Target, a DUF1450 domain-containing protein from Butyricicoccus (possibly one domain of it): MHKVAVKFCGGCNPGYDRGAAYQKIREAVADRAQISLPAEGESYDALLIIRGCTGCPYLYEEIDANERILCVKQDDIPEVIEKIRNL

Starting nanobody (VHH): EVQLVESGGGLVQPGGSLRLSCTASGMIRHIEEMGWYRQAPGNQRELAATIDYDGRTRYADSVKGRFTISRDKNTVYLQMNSLKPEDTAVYYCHLFALVRTGDFEEYWGQGTQVTVSS

A model of the two together, with the target as the first chain:
Amino acid sequence: MHKVAVKFCGGCNPGYDRGAAYQKIREAVADRAQISLPAEGESYDALLIIRGCTGCPYLYEEIDANERILCVKQDDIPEVIEKIRNL
Amino acid sequence: EVQLVESGGGLVQPGGSLRLSCTASGMIRHIEEMGWYRQAPGNQRELAATIDYDGRTRYADSVKGRFTISRDKNTVYLQMNSLKPEDTAVYYCHLFALVRTGDFEEYWGQGTQVTVSS
Repeated sequence: MHKVAVKFCGGCNPGYDRGAAYQKIREAVADRAQISLPAEGESYDALLIIRGCTGCPYLYEEIDANERILCVKQDDIPEVIEKIRNL
Repeated sequence: EVQLVESGGGLVQPGGSLRLSCTASGMIRHIEEMGWYRQAPGNQRELAATIDYDGRTRYADSVKGRFTISRDKNTVYLQMNSLKPEDTAVYYCHLFALVRTGDFEEYWGQGTQVTVSS
């Protein structure tokens, strides 16, 4: 069971629901990964960054993760799921 | 269940100041983001300012340097200085939060009118 942290950035986006994206991703990877809010001192296999309606530049380098996975639009969700499942 | 209570709007002269506040209550596990969006007549609702859990802020270009967003626990504030007629709009509090069901949900306030006119 891989450890994945999640962060949200960029505010709401009328063309793309960040909360729905999170729920869909979490459910689709539940057999392989646990997605949680970042905790101080924890290390993660990946950091999932779900970006909203503005160009958020933050990668949250202070969070210890082996890789960063970006979700910036609805069409990204299948690829994000695949990346998490193959960690 | 989750409620947003807004205050602080009103009528002000150009160059004046207002301070909006919004308090979130209810079954909230974690507030990821709070903010203020605004809508003028005939326009779409647009971002004014946001602040996230880590204290990172974002502002619309049209308000940078004049508006300051801040947060104290479940209350978000928008200090609006040097107000212009173009700032006239309904201002909506926005909350993006993890609720007890384990889902992230968005909530909107009822809106408060800000009118900048001489």

The site on the target spans a strand carrying Lys7 and Phe8, a loop from Gly10 to Cys12, a helix face from Arg18 to Arg26, and loops bearing Leu37 and Gly55 to Glu62. Numbering is sequential along each chain, with no antibody scheme applied. All structures and binding effects here come from prediction, not measurement. Each step mutates the template, meaning the best design so far.

## Step 1: Arg56 and Thr57

What do R56V and T57H do in the binder's CDR2?

Result: The variant is expected to be a weaker binder. Arg56 lies against the target's Tyr58 and Tyr60 and forms a salt bridge with its Glu62, whereas the short valine reaches only Tyr58. His57 finds no lasting partner, and the binder's Glu32 loses its hydrogen bond to the target's Phe8 backbone. Either mutation could be responsible.

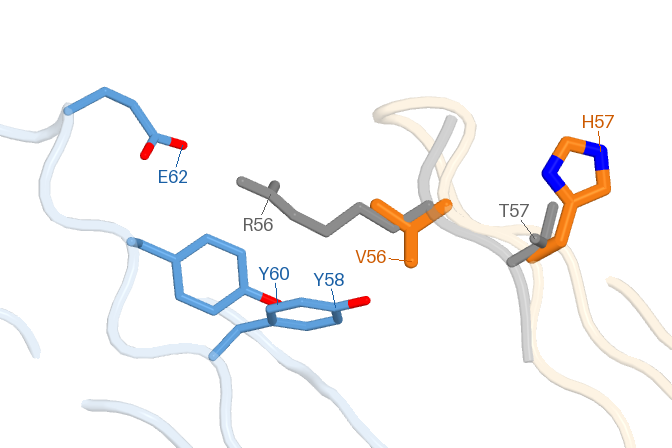
R56V and T57H beside the target's Tyr58, Tyr60 and Glu62, with old side chains gray, new ones orange and target residues blue. Throughout, dashed lines are the polar contacts of just the one model drawn; the text follows the consensus of the predictions, so the two can differ.

## Step 2: Glu106

How does E106D, which shortens an acid in CDR3, affect binding?

Result: The mutation is computed to be favorable, and this design becomes the template. Both acids sit near the like charge of the target's Asp17, so the contacts leave the gain unexplained.

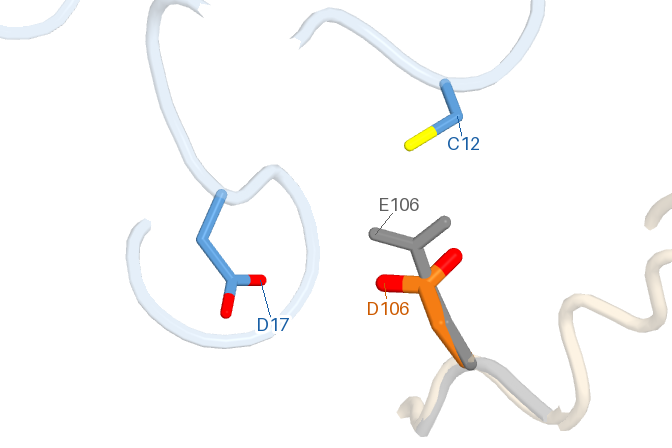
E106D with the target's Cys12 and Asp17.

## Step 3: Glu33 and Arg56

What follows from placing tyrosines in CDR1 and CDR2 with E33Y and R56Y?

Result: A weaker binder is expected. Tyr33 spreads over target residues Phe8, Cys9, Gly10 and Arg18, but its link to Arg18 is a hydrogen bond where glutamate made a salt bridge. Tyr56 keeps the target's Tyr58 while losing Tyr60 and Glu62. The binder's framework residues Tyr37 and Trp108 also come off the target's Cys12.

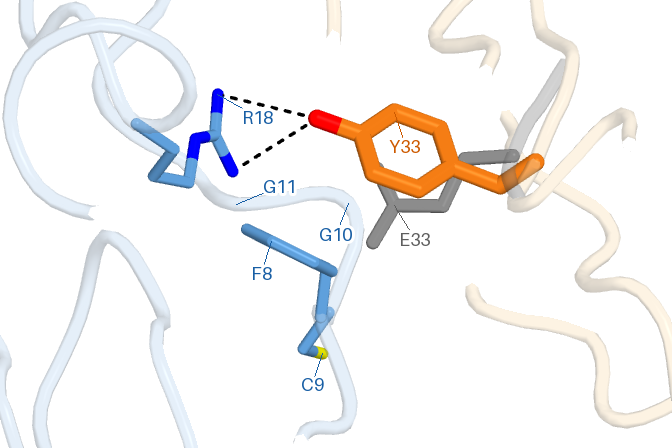
E33Y with target residues Phe8 to Gly11 and Arg18.

## Step 4: Asp54 and Gly102

How does the binder fare with D54E in CDR2 and G102R in CDR3?

Result: The pair is computed to be unfavorable. Glu54 preserves the salt bridge to the target's Lys7, although the binder's Glu32 loses its own. Arg102 presses against the target's Arg26, which glycine only grazed. Repulsion between the arginines is a plausible cost, but it is not tested separately.

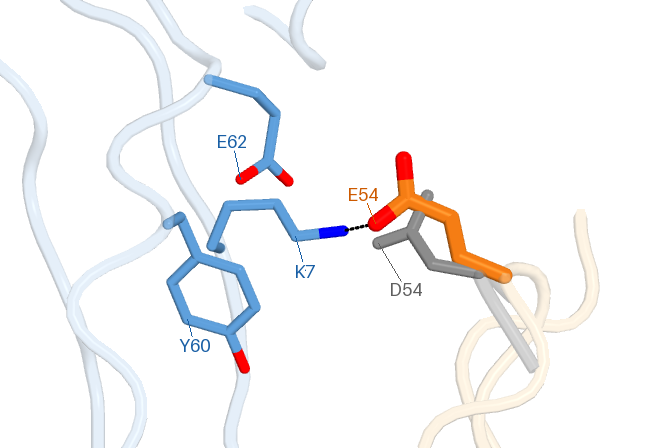
D54E with the target's Lys7, Tyr60 and Glu62.

## Step 5: His94

What happens when H94G removes a side chain at the base of CDR3?

Result: The mutant is expected to bind more weakly. His94 only brushes the target's Cys12 and Arg18, and glycine makes no persistent contact. Polar links appear elsewhere, including a salt bridge from the binder's Asp106 to the target's Arg18, so contacts alone do not explain the loss. The histidine may help support the loop.

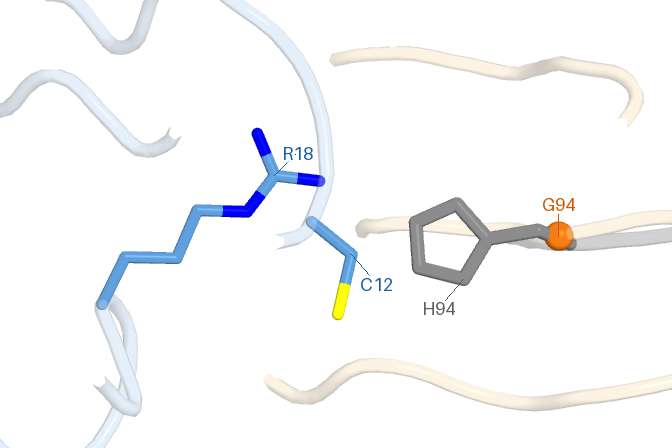
H94G with the target's Cys12 and Arg18.

## Step 6: Thr50 and Phe104

What is the effect of T50V in CDR2 together with F104L in CDR3?

Result: The combination is computed to be strongly unfavorable. Position 50 stays clear of the target with either residue. Phe104 spans the target's Phe8, Tyr22 and Leu37, while leucine retains only Phe8, and the binder's Trp108 leaves the target's Cys12. Reduced coverage of the hydrophobic patch is the likelier cause, though Val50 could alter the binder internally.

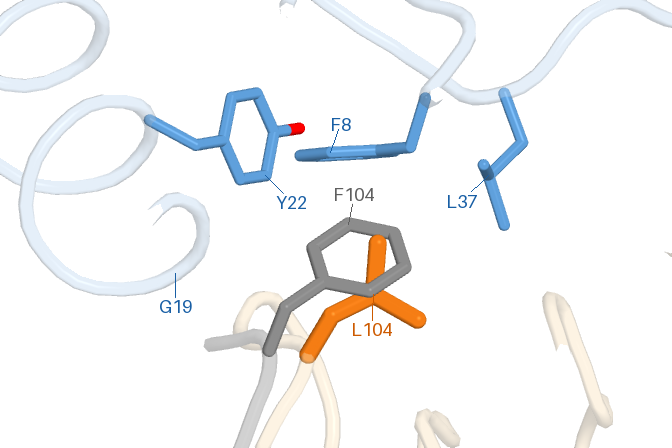
F104L with the target's Phe8, Gly19, Tyr22 and Leu37.

## Step 7: Asp103

Does D103H in CDR3 change the predicted binding?

Result: The mutation is computed to be roughly neutral and is not kept. Aspartate's salt bridge to the target's Arg26 gives way to histidine resting on the target's Gln23 and hydrogen bonding to it. The salt bridge appears replaceable.

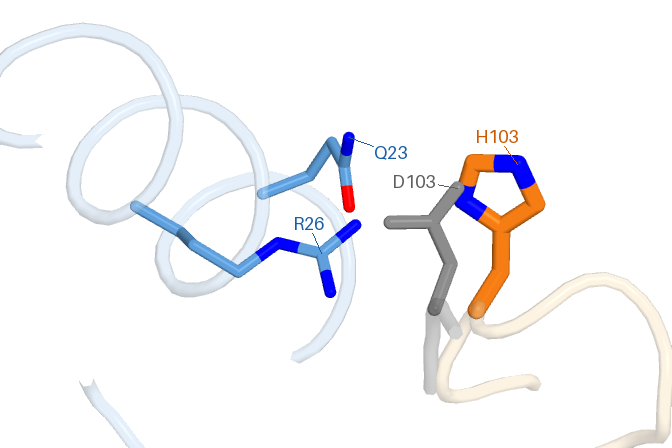
D103H with the target's Gln23 and Arg26.

## Step 8: Asp54

What does an aromatic ring do in CDR2 when introduced by D54Y?

Result: This design is expected to be a much weaker binder. Tyrosine lies against the target's Lys7 and Tyr60 and removes a negative charge near its Glu62, but gives up the salt bridge to Lys7. The charge pair seems to be worth more than the added surface.

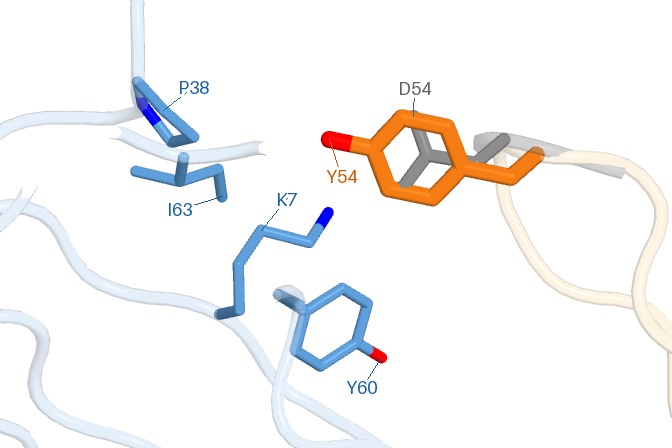
D54Y with the target's Lys7, Pro38, Tyr60 and Ile63.

## Step 9: Arg56

How does R56H in CDR2 compare with the template?

Result: Predicted binding is about the same, and the template stays. Histidine loses the salt bridge to the target's Glu62 but still contacts both Tyr58 and Tyr60. Valine and tyrosine, in steps 1 and 3, lost Tyr60 as well, which suggests that reaching both rings matters more than charge. Each of those came with a second mutation, however.

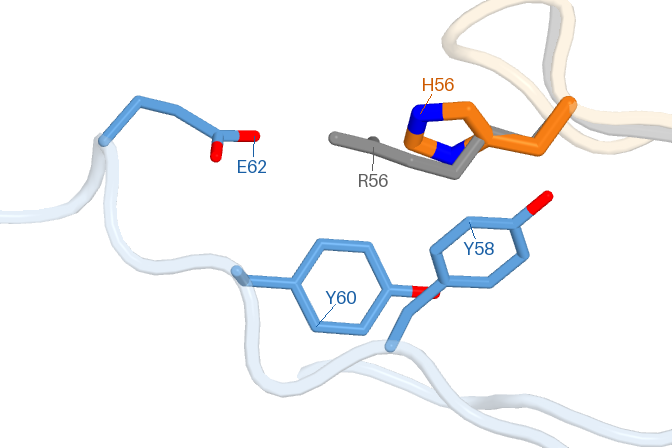
R56H with the target's Tyr58, Tyr60 and Glu62.

## Step 10: Leu98

What comes of enlarging a hydrophobic CDR3 residue with L98F?

Result: The change is computed to be unfavorable. Leucine and phenylalanine both merely skim the target's Leu37, so the ring adds no real contact. The contacts give no reason for the decline.

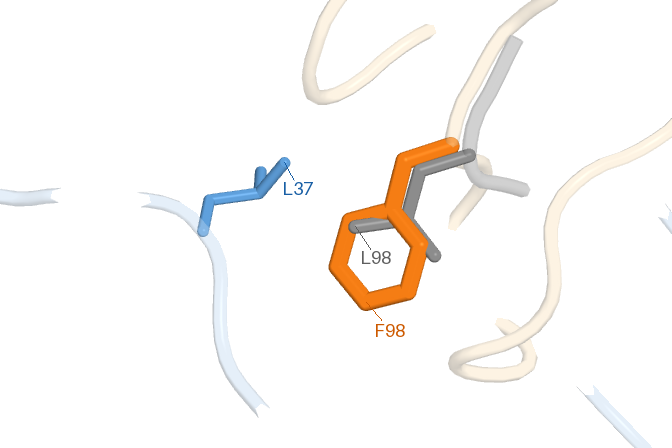
L98F with the target's Leu37.

## Step 11: Phe96

How does the interface respond to F96T in CDR3?

Result: A much weaker binder is expected. Phe96 covers the target's Phe8, Arg18 and Gly19. Threonine keeps Phe8 and hydrogen bonds to Arg18, but no longer reaches Gly19. New polar links from the binder's Glu33 and Asp106 do not compensate, perhaps because the patch is left poorly covered.

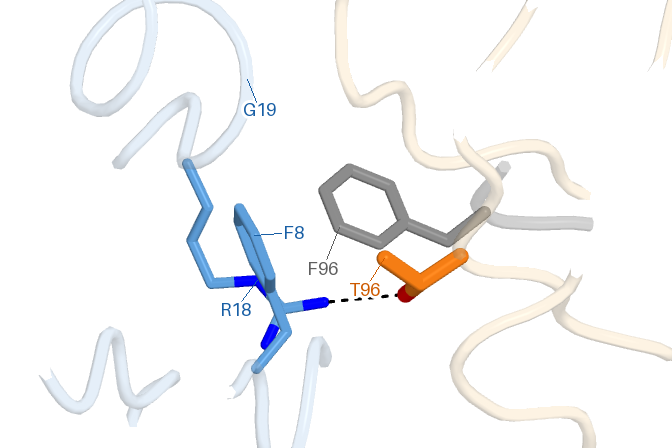
F96T with the target's Phe8, Arg18 and Gly19.

## Step 12: Phe96

What about a long, charged residue at the same position, F96R?

Result: The mutation is computed to be highly unfavorable. The complex cannot be modelled reliably, so the new contacts are unknown. A positive charge would probably be ill suited to a spot between the target's nonpolar Phe8 and positive Arg18.

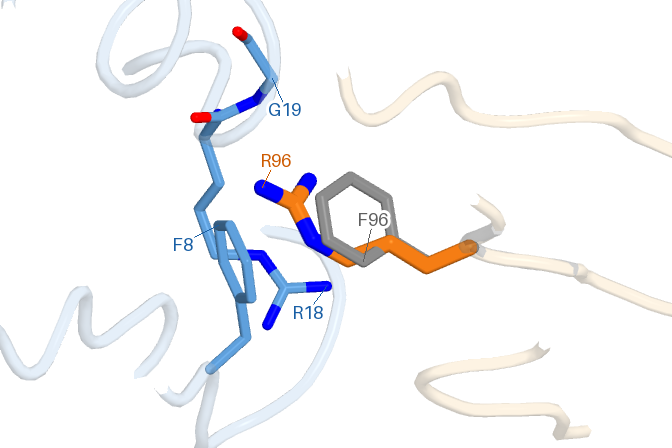
F96R laid onto the template's pose, with the target's Phe8, Arg18 and Gly19.

## Step 13: Glu33 and Asp54

What happens when E33D in CDR1 and D54G in CDR2 shorten two side chains?

Result: Binding is expected to be far weaker. Asp33 still pairs with the target's Arg18, but Gly54 loses the salt bridge to Lys7 and makes no stable contact. Framework contacts around the target's Gly11 and Cys12 also rearrange. The outcome agrees with step 8 on the value of an acid at 54, although Asp33 may contribute.

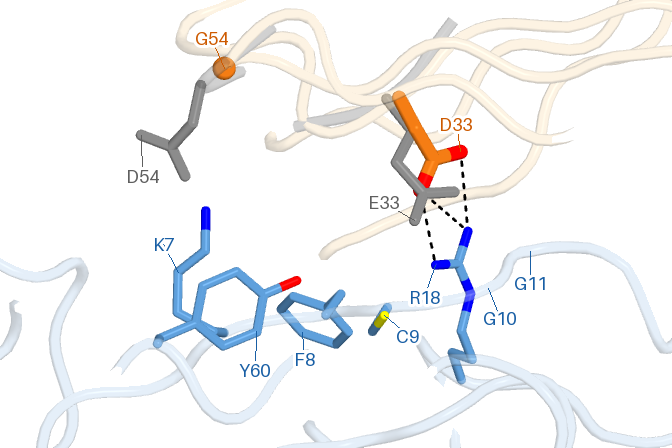
E33D and D54G with the target's Lys7 to Gly11, Arg18 and Tyr60.

## Step 14: Glu33 and Phe104

How do E33S in CDR1 and F104M in CDR3 work together?

Result: They are computed to be strongly unfavorable. Serine hardly reaches the target's Arg18, so that salt bridge disappears. Methionine holds the target's Phe8 and Tyr22 but misses Leu37, and the framework contacts shift much as in step 13. With a charge pair and a ring both gone, the cost cannot be divided between them.

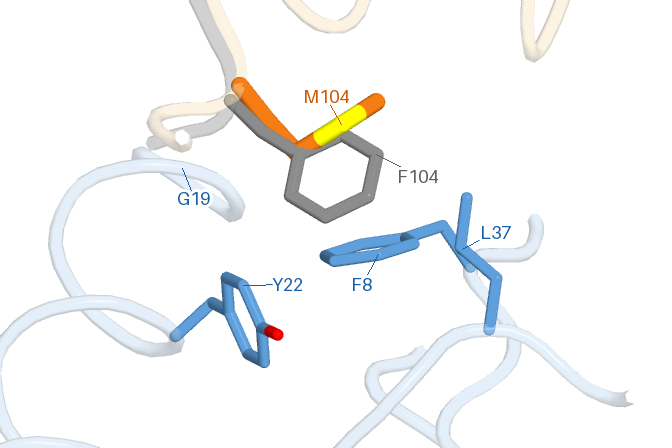
F104M with the target's Phe8, Gly19, Tyr22 and Leu37.

## Step 15: Arg58 and Phe96

What do R58G in CDR2 and F96H in CDR3 do to the complex?

Result: The variant is expected to be a far weaker binder, and no dependable binding arrangement emerges. Glycine removes the side chain that rested on the target's Cys56. Histidine puts a more polar ring where phenylalanine met the target's Phe8, Arg18 and Gly19. Either could disrupt the fit.

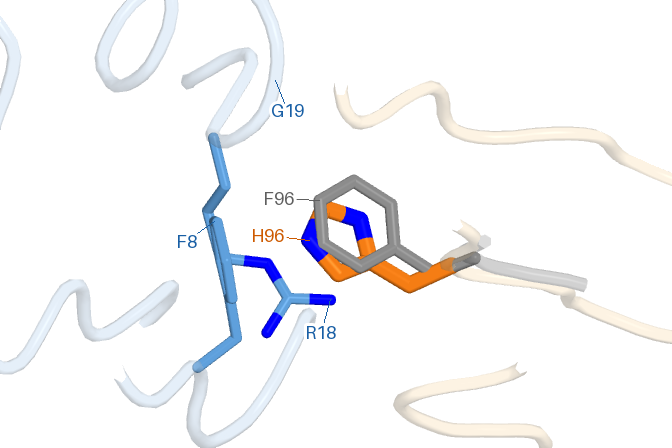
F96H with the target's Phe8, Arg18 and Gly19.

## Step 16: Phe96 and Asp103

What is the outcome of pairing F96G with D103H in CDR3?

Result: This design is expected to be a stronger binder and becomes the template. Gly96 and His103 make only glancing contact, with the target's Arg18 and Gln23 respectively. The binder's Phe104, however, leaves the target's Tyr22 and Leu37 to cover Phe8, Arg18 and Gly19, the patch Phe96 occupied. The binder's Glu33 also gains a hydrogen bond to the target's Gly10 backbone, and Asp106 is no longer close to the target's Asp17.

D103H alone was neutral, which points to F96G, at least alongside His103. Glycine probably makes room for Phe104 to move in, as a threonine or arginine side chain may not.

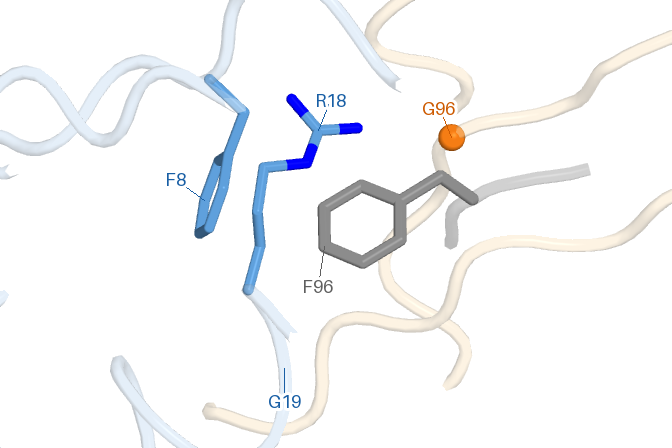
F96G with the target's Phe8, Arg18 and Gly19.

## Step 17: Asp52 and Phe104

How does this template respond to D52M in CDR2 and F104L in CDR3?

Result: The pair is computed to be highly unfavorable, and the model settles on no trustworthy pose. Asp52 made only slight contact with the target's Tyr58 and Tyr60, whereas Phe104 supplied the ring over its Phe8, Arg18 and Gly19. Losing that ring is a reasonable explanation, but Met52 cannot be excluded.

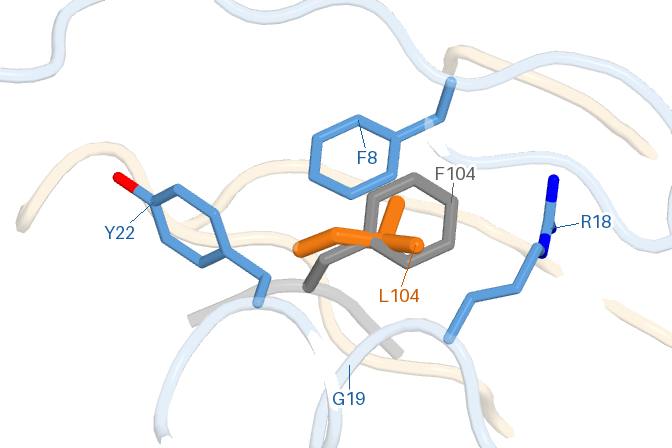
F104L with the target's Phe8, Arg18, Gly19 and Tyr22.

## Step 18: Asp52 and Arg58

What do D52E and R58P do in CDR2?

Result: A weaker binder is expected. The longer Glu52 rests on the target's Tyr60 and hydrogen bonds to it. Pro58 keeps contact with the target's Tyr58 but loses arginine's contact with Pro57 and its hydrogen bond to the Gly55 backbone. The binder's Asp54 also loses its salt bridge to the target's Lys7. These losses seem to outweigh the gain.

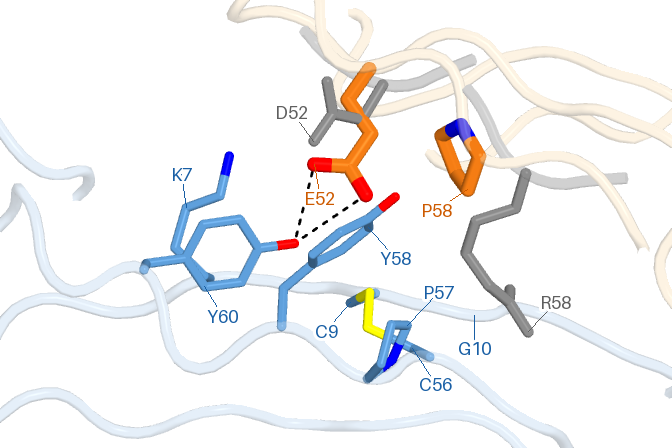
R58P and D52E with the target's Lys7, Cys9, Gly10, Cys56 to Tyr58 and Tyr60.

## The final design

The best design, from step 16, carries F96G, D103H and E106D: EVQLVESGGGLVQPGGSLRLSCTASGMIRHIEEMGWYRQAPGNQRELAATIDYDGRTRYADSVKGRFTISRDKNTVYLQMNSLKPEDTAVYYCHLGALVRTGHFEDYWGQGTQVTVSS

It is expected to be a much stronger binder than the starting nanobody, and its interface is predicted with moderate confidence.

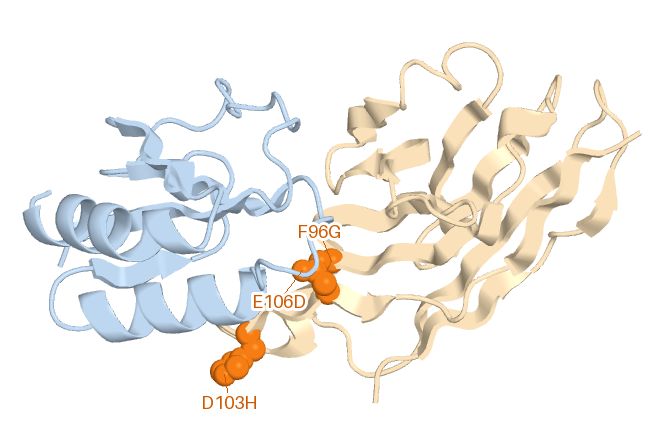
The final complex, with the target pale blue, the binder pale orange and side chains that differ from the start as orange spheres.

## What this target wants from a binder

The predictions favor a phenylalanine over the target's Phe8, Arg18 and Gly19, best supplied by binder position 104 with glycine at 96. They also favor acids facing the target's positive charges: in the final design, Glu32 and Asp54 pair with Lys7, and Glu33 and Asp106 pair with Arg18.

In the binder's CDR2, arginine or histidine at 56 covers the target's Tyr58 and Tyr60, while Arg58 lies along the loop from Gly55 to Tyr58. The binder's His94 and Leu98 are worth keeping despite their modest contacts. Position 103 accepts either aspartate or histidine.

The predictions argue against threonine or arginine at binder position 96 and tyrosine at 54. On the evidence of paired mutations only, they also discourage replacing Phe104, Glu33 or Arg58, putting glycine at 54, and placing an arginine against the target's Arg26.